# A nanobody against Biomphalaria poly [ADP-ribose] polymerase

A lone arginine, set on a helix near several tyrosines, marks this site on poly [ADP-ribose] polymerase from Biomphalaria. The binder is a nanobody, and each variant carries one mutation of the parent sequence, the best design so far. All structures and changes in binding are computed, and none has been checked by measurement.

Target sequence: MDLYNPQGHQNEQNLFHGTSPQPIPQINETGFNRSYCGVNGTVYGKGVYFAVNASYSEKYAVPDEQGNKYMYRVKALTGEFIETNQETKYLPKKTGSNRPYDSGGNSNRGIYVIFHDAQVYPEYLITF

Starting nanobody: EVQLVESGGGLVQAGGSLRLSCVASGITIKDLLMAWYRQPPGNERDWVATIEDDEIYYADSVKGRFTVSRDNAKNTLYLQMNSLEPEDTATYYCWDVMLDIWGQGTLVTVSS

Numbering runs sequentially along each chain. At the start, the binder's CDR1 lies against target Lys59, Tyr60 and Val62, while acidic CDR2 residues pair with the target's Arg109. CDR3 places Met98 among target Tyr49, Phe50, Tyr56 and Tyr60, and sets Trp95 against the target loop at Gly41 and Val43.

## Tyr57→Gln

Tyr57→Gln in CDR2 leaves computed binding about the same. Both side chains only graze target Gln86. Some binder packing against target Gly41 and Val43 disappears elsewhere, with no apparent cost, and the parent keeps tyrosine.

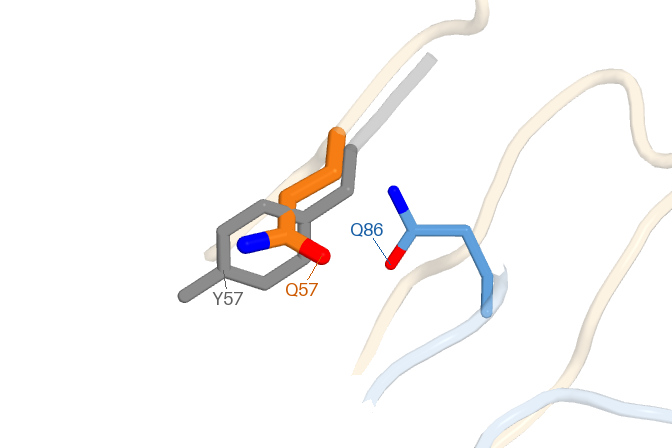
Tyr57→Gln near target Gln86, with the old side chain gray, the new one orange and target residues blue. Each close-up shows one of several predicted models, with close polar atoms joined by dashes; some don't hold up in repeat predictions, and the text doesn't count them.

## Asp31→Glu

With Asp31→Glu in CDR1, the modelled interaction is essentially unchanged. Aspartate has a backbone hydrogen bond to target Lys59, whereas the longer glutamate merely brushes that residue. The bond seems dispensable, and the mutation is not kept.

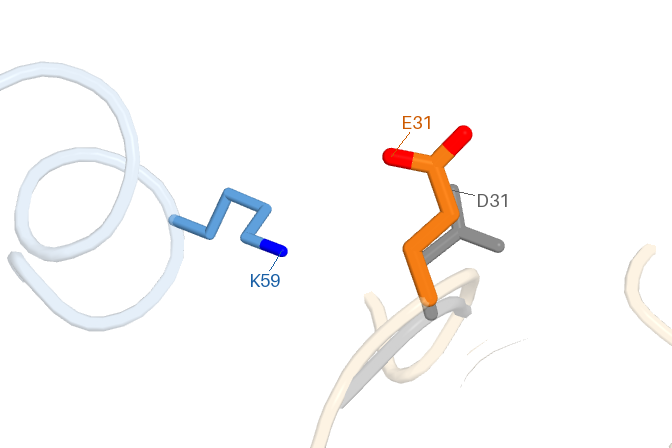
Asp31→Glu beside target Lys59.

## Trp95→Asn

Trp95→Asn in CDR3 is expected to enhance affinity. The indole packs against target Gly41 and Val43, while asparagine makes no persistent contact. Elsewhere, binder Tyr37 gains a hydrogen bond to the target's Val43 backbone and binder Met98 reaches target Ile111, although binder Leu33 and Leu99 lose some packing. Removing the bulky ring may let the surfaces settle together. This variant becomes the parent.

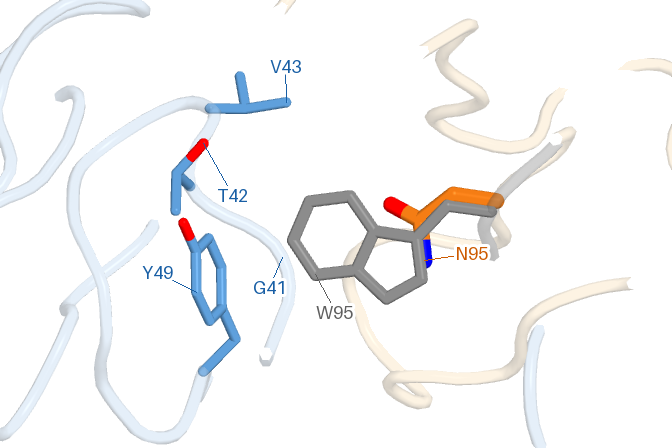
Trp95→Asn with target Gly41, Thr42, Val43 and Tyr49.

## Thr50→Leu

Computed binding goes up with Thr50→Leu in CDR2. Both residues pack on target Val43, but the larger, wholly nonpolar leucine probably suits the valine better. Binder Leu33 also replaces Glu52 in packing against target Arg109. Leu50 joins Asn95 in the parent.

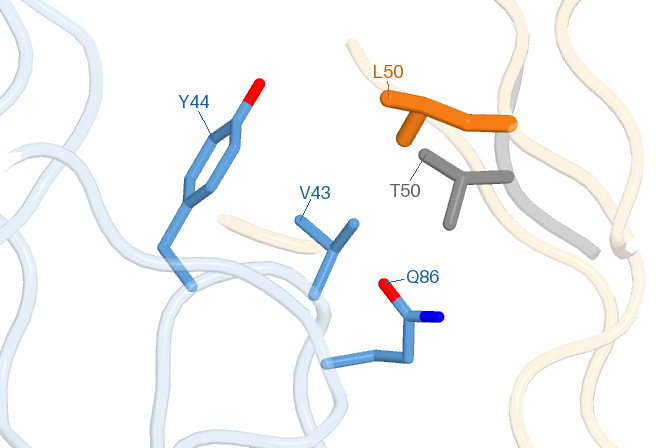
Thr50→Leu with target Val43, Tyr44 and Gln86.

## Leu32→Asn

Leu32→Asn in CDR1 weakens the modelled interaction. Leucine lies against target Lys59 and Tyr60, but the polar asparagine retains only Tyr60, suggesting that hydrophobic contact matters here. Farther off, binder Tyr37 loses its hydrogen bond to the target's Thr42 backbone, and binder Glu44 its salt bridge to target Lys89. Leucine stays.

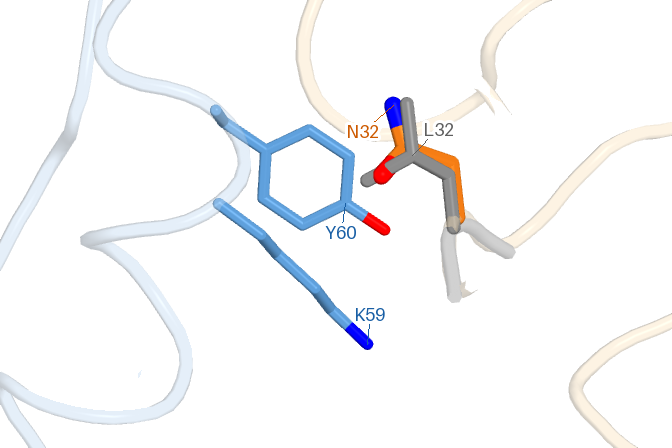
Leu32→Asn beside target Lys59 and Tyr60.

## Glu55→Asp

The Glu55→Asp variant in CDR2 ranks level with the parent. The shorter acid gives up a salt bridge to target Arg109 and hardly reaches it, so this particular pairing appears to contribute little. The parent retains glutamate.

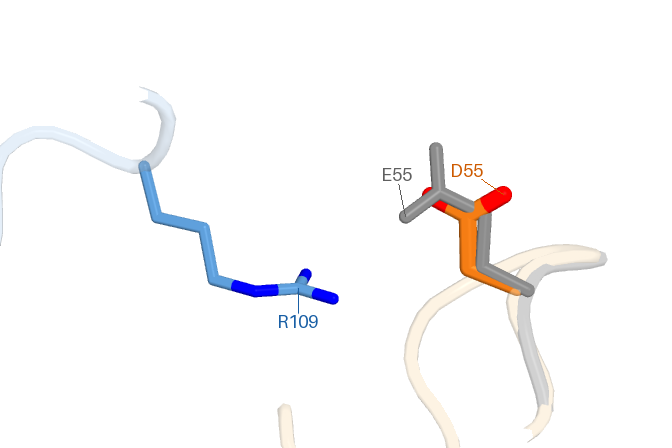
Glu55→Asp near target Arg109.

## Leu33→Tyr

Leu33→Tyr in CDR1 is expected to reduce affinity sharply. Tyrosine keeps leucine's backbone hydrogen bond to target Tyr60 and its packing on Arg109, then adds a hydrogen bond to target Tyr44 and packing on Tyr44 and Ile111. These richer contacts do not explain the loss, though the ring may be too large to fit comfortably. The mutation is dropped.

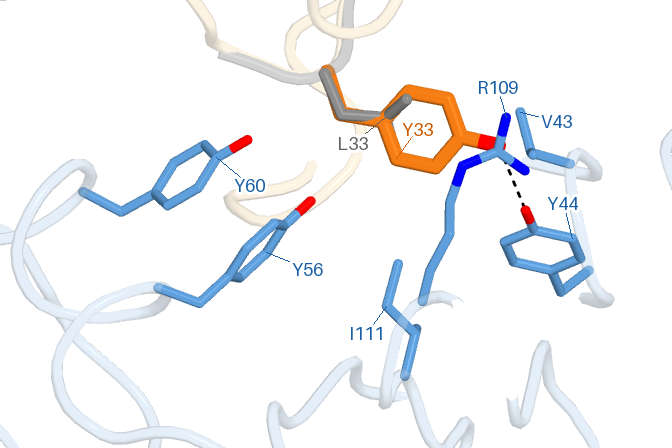
Leu33→Tyr among target Val43, Tyr44, Tyr56, Tyr60, Arg109 and Ile111.

## Asp31→Thr

Asp31→Thr makes little difference to computed binding. The backbone hydrogen bond to target Lys59 survives without the negative charge. Together with the glutamate variant, this suggests a tolerant position, and the parent is unchanged.

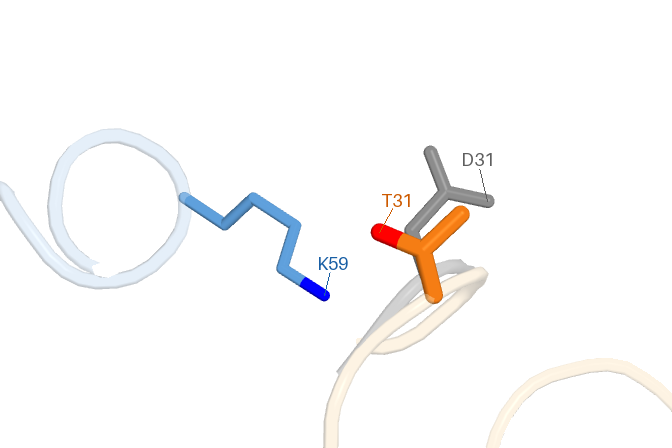
Asp31→Thr beside target Lys59.

## Leu33→Asp

The modelled interaction gets much weaker with Leu33→Asp. Aspartate forms a salt bridge with target Arg109 in place of leucine's packing, loses the backbone bond to target Tyr60, and the nanobody shifts. Binder Glu52 leaves target Tyr56 for Tyr44 and binder Ile27 leaves target Val62, while binder Asp53 pairs with Arg109. Since tyrosine also fares badly, position 33 seems to need a moderately sized aliphatic side chain, and leucine remains.

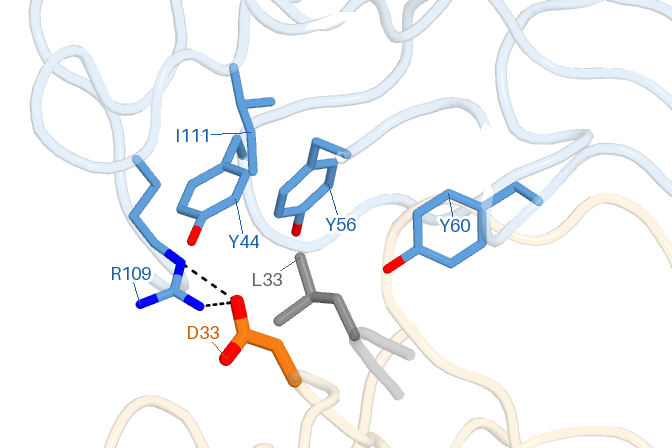
Leu33→Asp among target Tyr44, Tyr56, Tyr60, Arg109 and Ile111.

## Glu52→Gln

With Glu52→Gln in CDR2, computed binding goes down steeply. Glutamate bridges to both Lys59 and Arg109 of the target, and hydrogen-bonds to and packs on its Tyr56. Glutamine hydrogen-bonds to Tyr56 and Arg109 but cannot form salt bridges. Binder Asp31 picks up an ion pair with Lys59, yet that does not compensate. As the two side chains have nearly the same shape, charge is the likely reason, and Glu52 is retained.

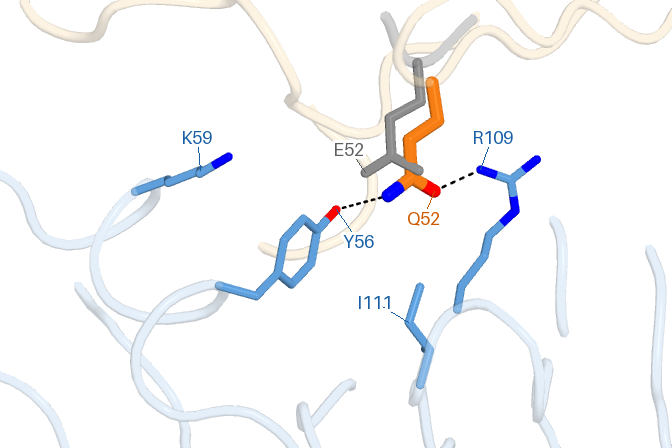
Glu52→Gln with target Tyr56, Lys59, Arg109 and Ile111.

## Gly26→Asn

Gly26→Asn in CDR1 is not expected to alter affinity appreciably. Either residue sits at the rim, scarcely meeting target Val62. Binder Asn95 and Val97 gain contacts with target Thr42 without evident benefit, so glycine stays.

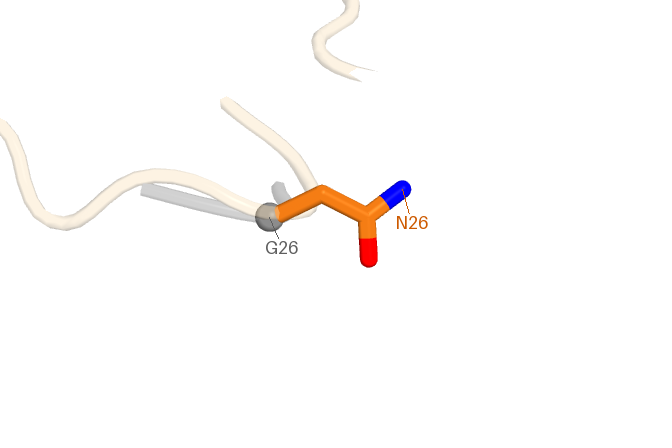
Gly26→Asn, with no target residue close enough to be drawn.

## Met98→Phe

The Met98→Phe variant in CDR3 ranks worse. Phenylalanine preserves the contacts with target Tyr49, Phe50, Tyr56 and Tyr60, and trades Ile111 for His17 and Ala51. A flexible methionine may follow the shape of this aromatic pocket better than a rigid ring can. The parent keeps Met98.

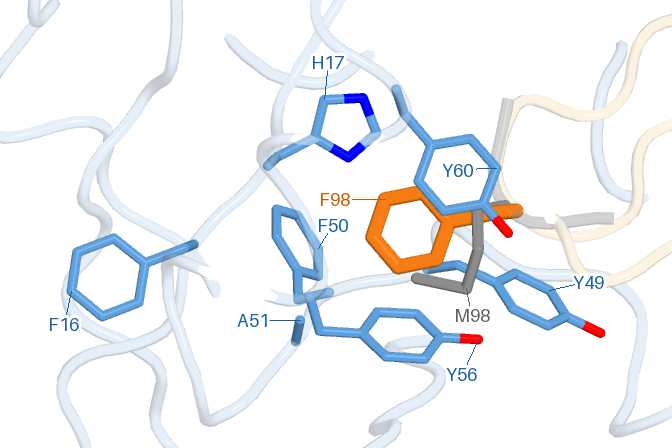
Met98→Phe among target Phe16, His17, Tyr49, Phe50, Ala51, Tyr56 and Tyr60.

## Leu32→Arg

Leu32→Arg lowers computed binding. Arginine still lies on target Tyr60, but exchanges packing on Lys59 for a hydrogen bond to its backbone. Binder Ile27 also loses target Val62, and binder Met98 loses target Phe50. As with asparagine, a polar group appears to be a poor substitute for leucine, which is kept.

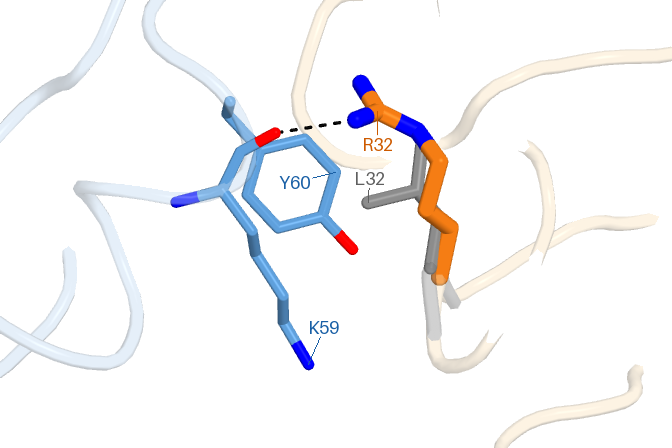
Leu32→Arg beside target Lys59 and Tyr60.

## Asn95→His

Asn95→His leaves the modelled interaction about as strong as before. Histidine packs on target Thr42, which asparagine only skims, and binder Glu52 regains packing on target Arg109. The position apparently accepts either polar residue, both smaller than tryptophan. Asparagine remains.

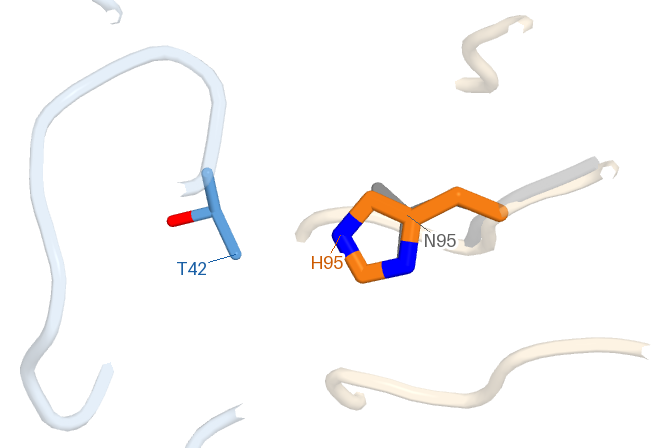
Asn95→His beside target Thr42.

## Tyr57→Glu

The modelled interaction gets stronger with Tyr57→Glu. In this parent, tyrosine makes only glancing contact with target Arg109, whereas glutamate forms a salt bridge with it. Binder Asn95 and Val97 engage target Thr42 as binder Tyr37 loses its bond to that residue's backbone, and binder Asp100 gains a hydrogen bond to the target's Val39 backbone. Glutamine made no difference in the starting design, which points to the charge. Glu57 is carried forward.

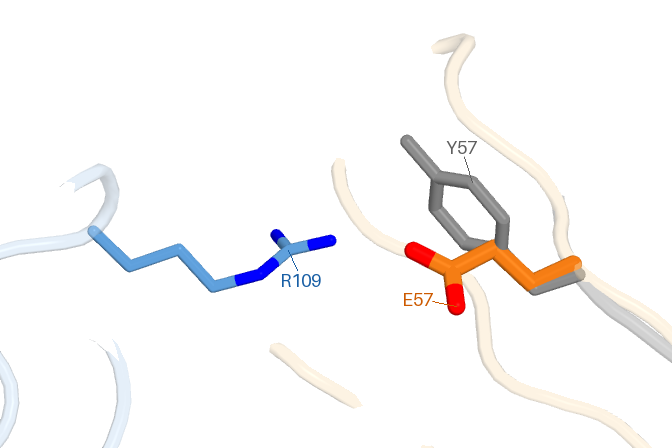
Tyr57→Glu near target Arg109.

## Glu57→Asp

Computed binding holds steady with Glu57→Asp. Aspartate has no lasting target contact, and binder Asn95 and Val97 release target Thr42. The direct salt bridge therefore seems unnecessary, and a negative charge near target Arg109 may be enough. The parent keeps glutamate.

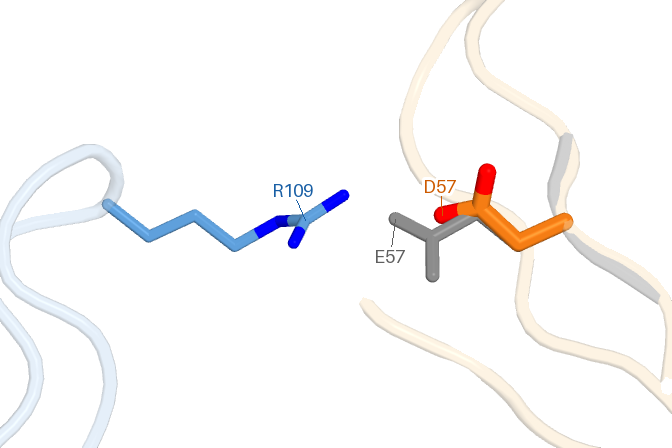
Glu57→Asp near target Arg109.

## Glu57→Gly

Glu57→Gly is expected to reduce affinity. The salt bridge to target Arg109 goes, as do hydrogen bonds from binder Asn95 to target Thr42 and from binder Asp100 to the target's Val39 and Asn40 backbone, although binder Tyr37 recovers its Thr42 bond. Unlike aspartate, glycine removes the charge, and it may also loosen the chain. Glu57 stays.

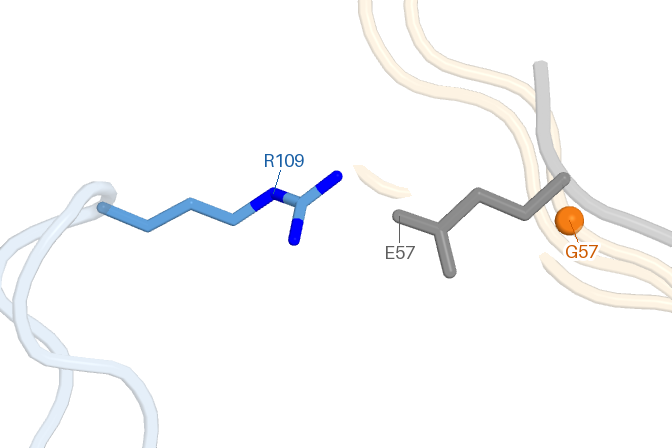
Glu57→Gly near target Arg109.

## What the target wants

The best design combines Thr50→Leu, Tyr57→Glu and Trp95→Asn. It ranks far better than the start, and its interface is predicted with confidence.

Final nanobody: EVQLVESGGGLVQAGGSLRLSCVASGITIKDLLMAWYRQPPGNERDWVALIEDDEIEYADSVKGRFTVSRDNAKNTLYLQMNSLEPEDTATYYCNDVMLDIWGQGTLVTVSS

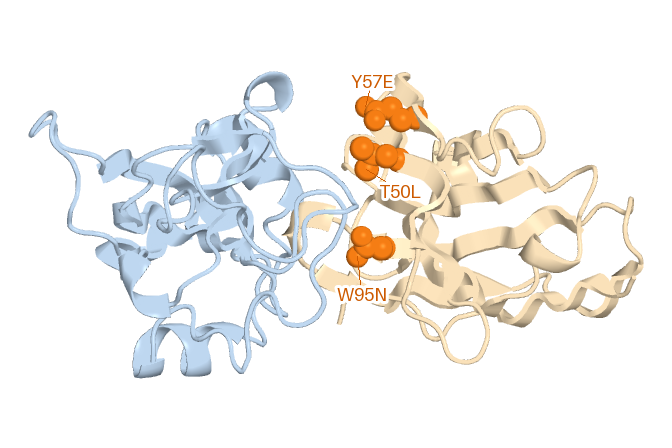
The final complex, with the target pale blue, the binder pale orange and side chains that differ from the start as orange spheres.

The predictions favor negative charge facing the target's basic residues: above all glutamate at binder position 52, reaching Lys59 and Arg109, and either acid at 57. They also favor aliphatic packing, with binder Leu32 on target Lys59 and Tyr60, Leu33 on Arg109, Leu50 on Val43, and Met98 in the aromatic pocket. Beside the target loop around Thr42, binder position 95 does better with asparagine or histidine than with tryptophan. Binder positions 26, 31 and 55 tolerate the mutations tried.

The changes to avoid, by these predictions, are removing the charge at 52 or 57, placing polar residues at 32, putting an acid at 33, and introducing aromatic rings at 33 or 98. Side-chain fit and well-placed charge appear to matter more here than simply adding contacts.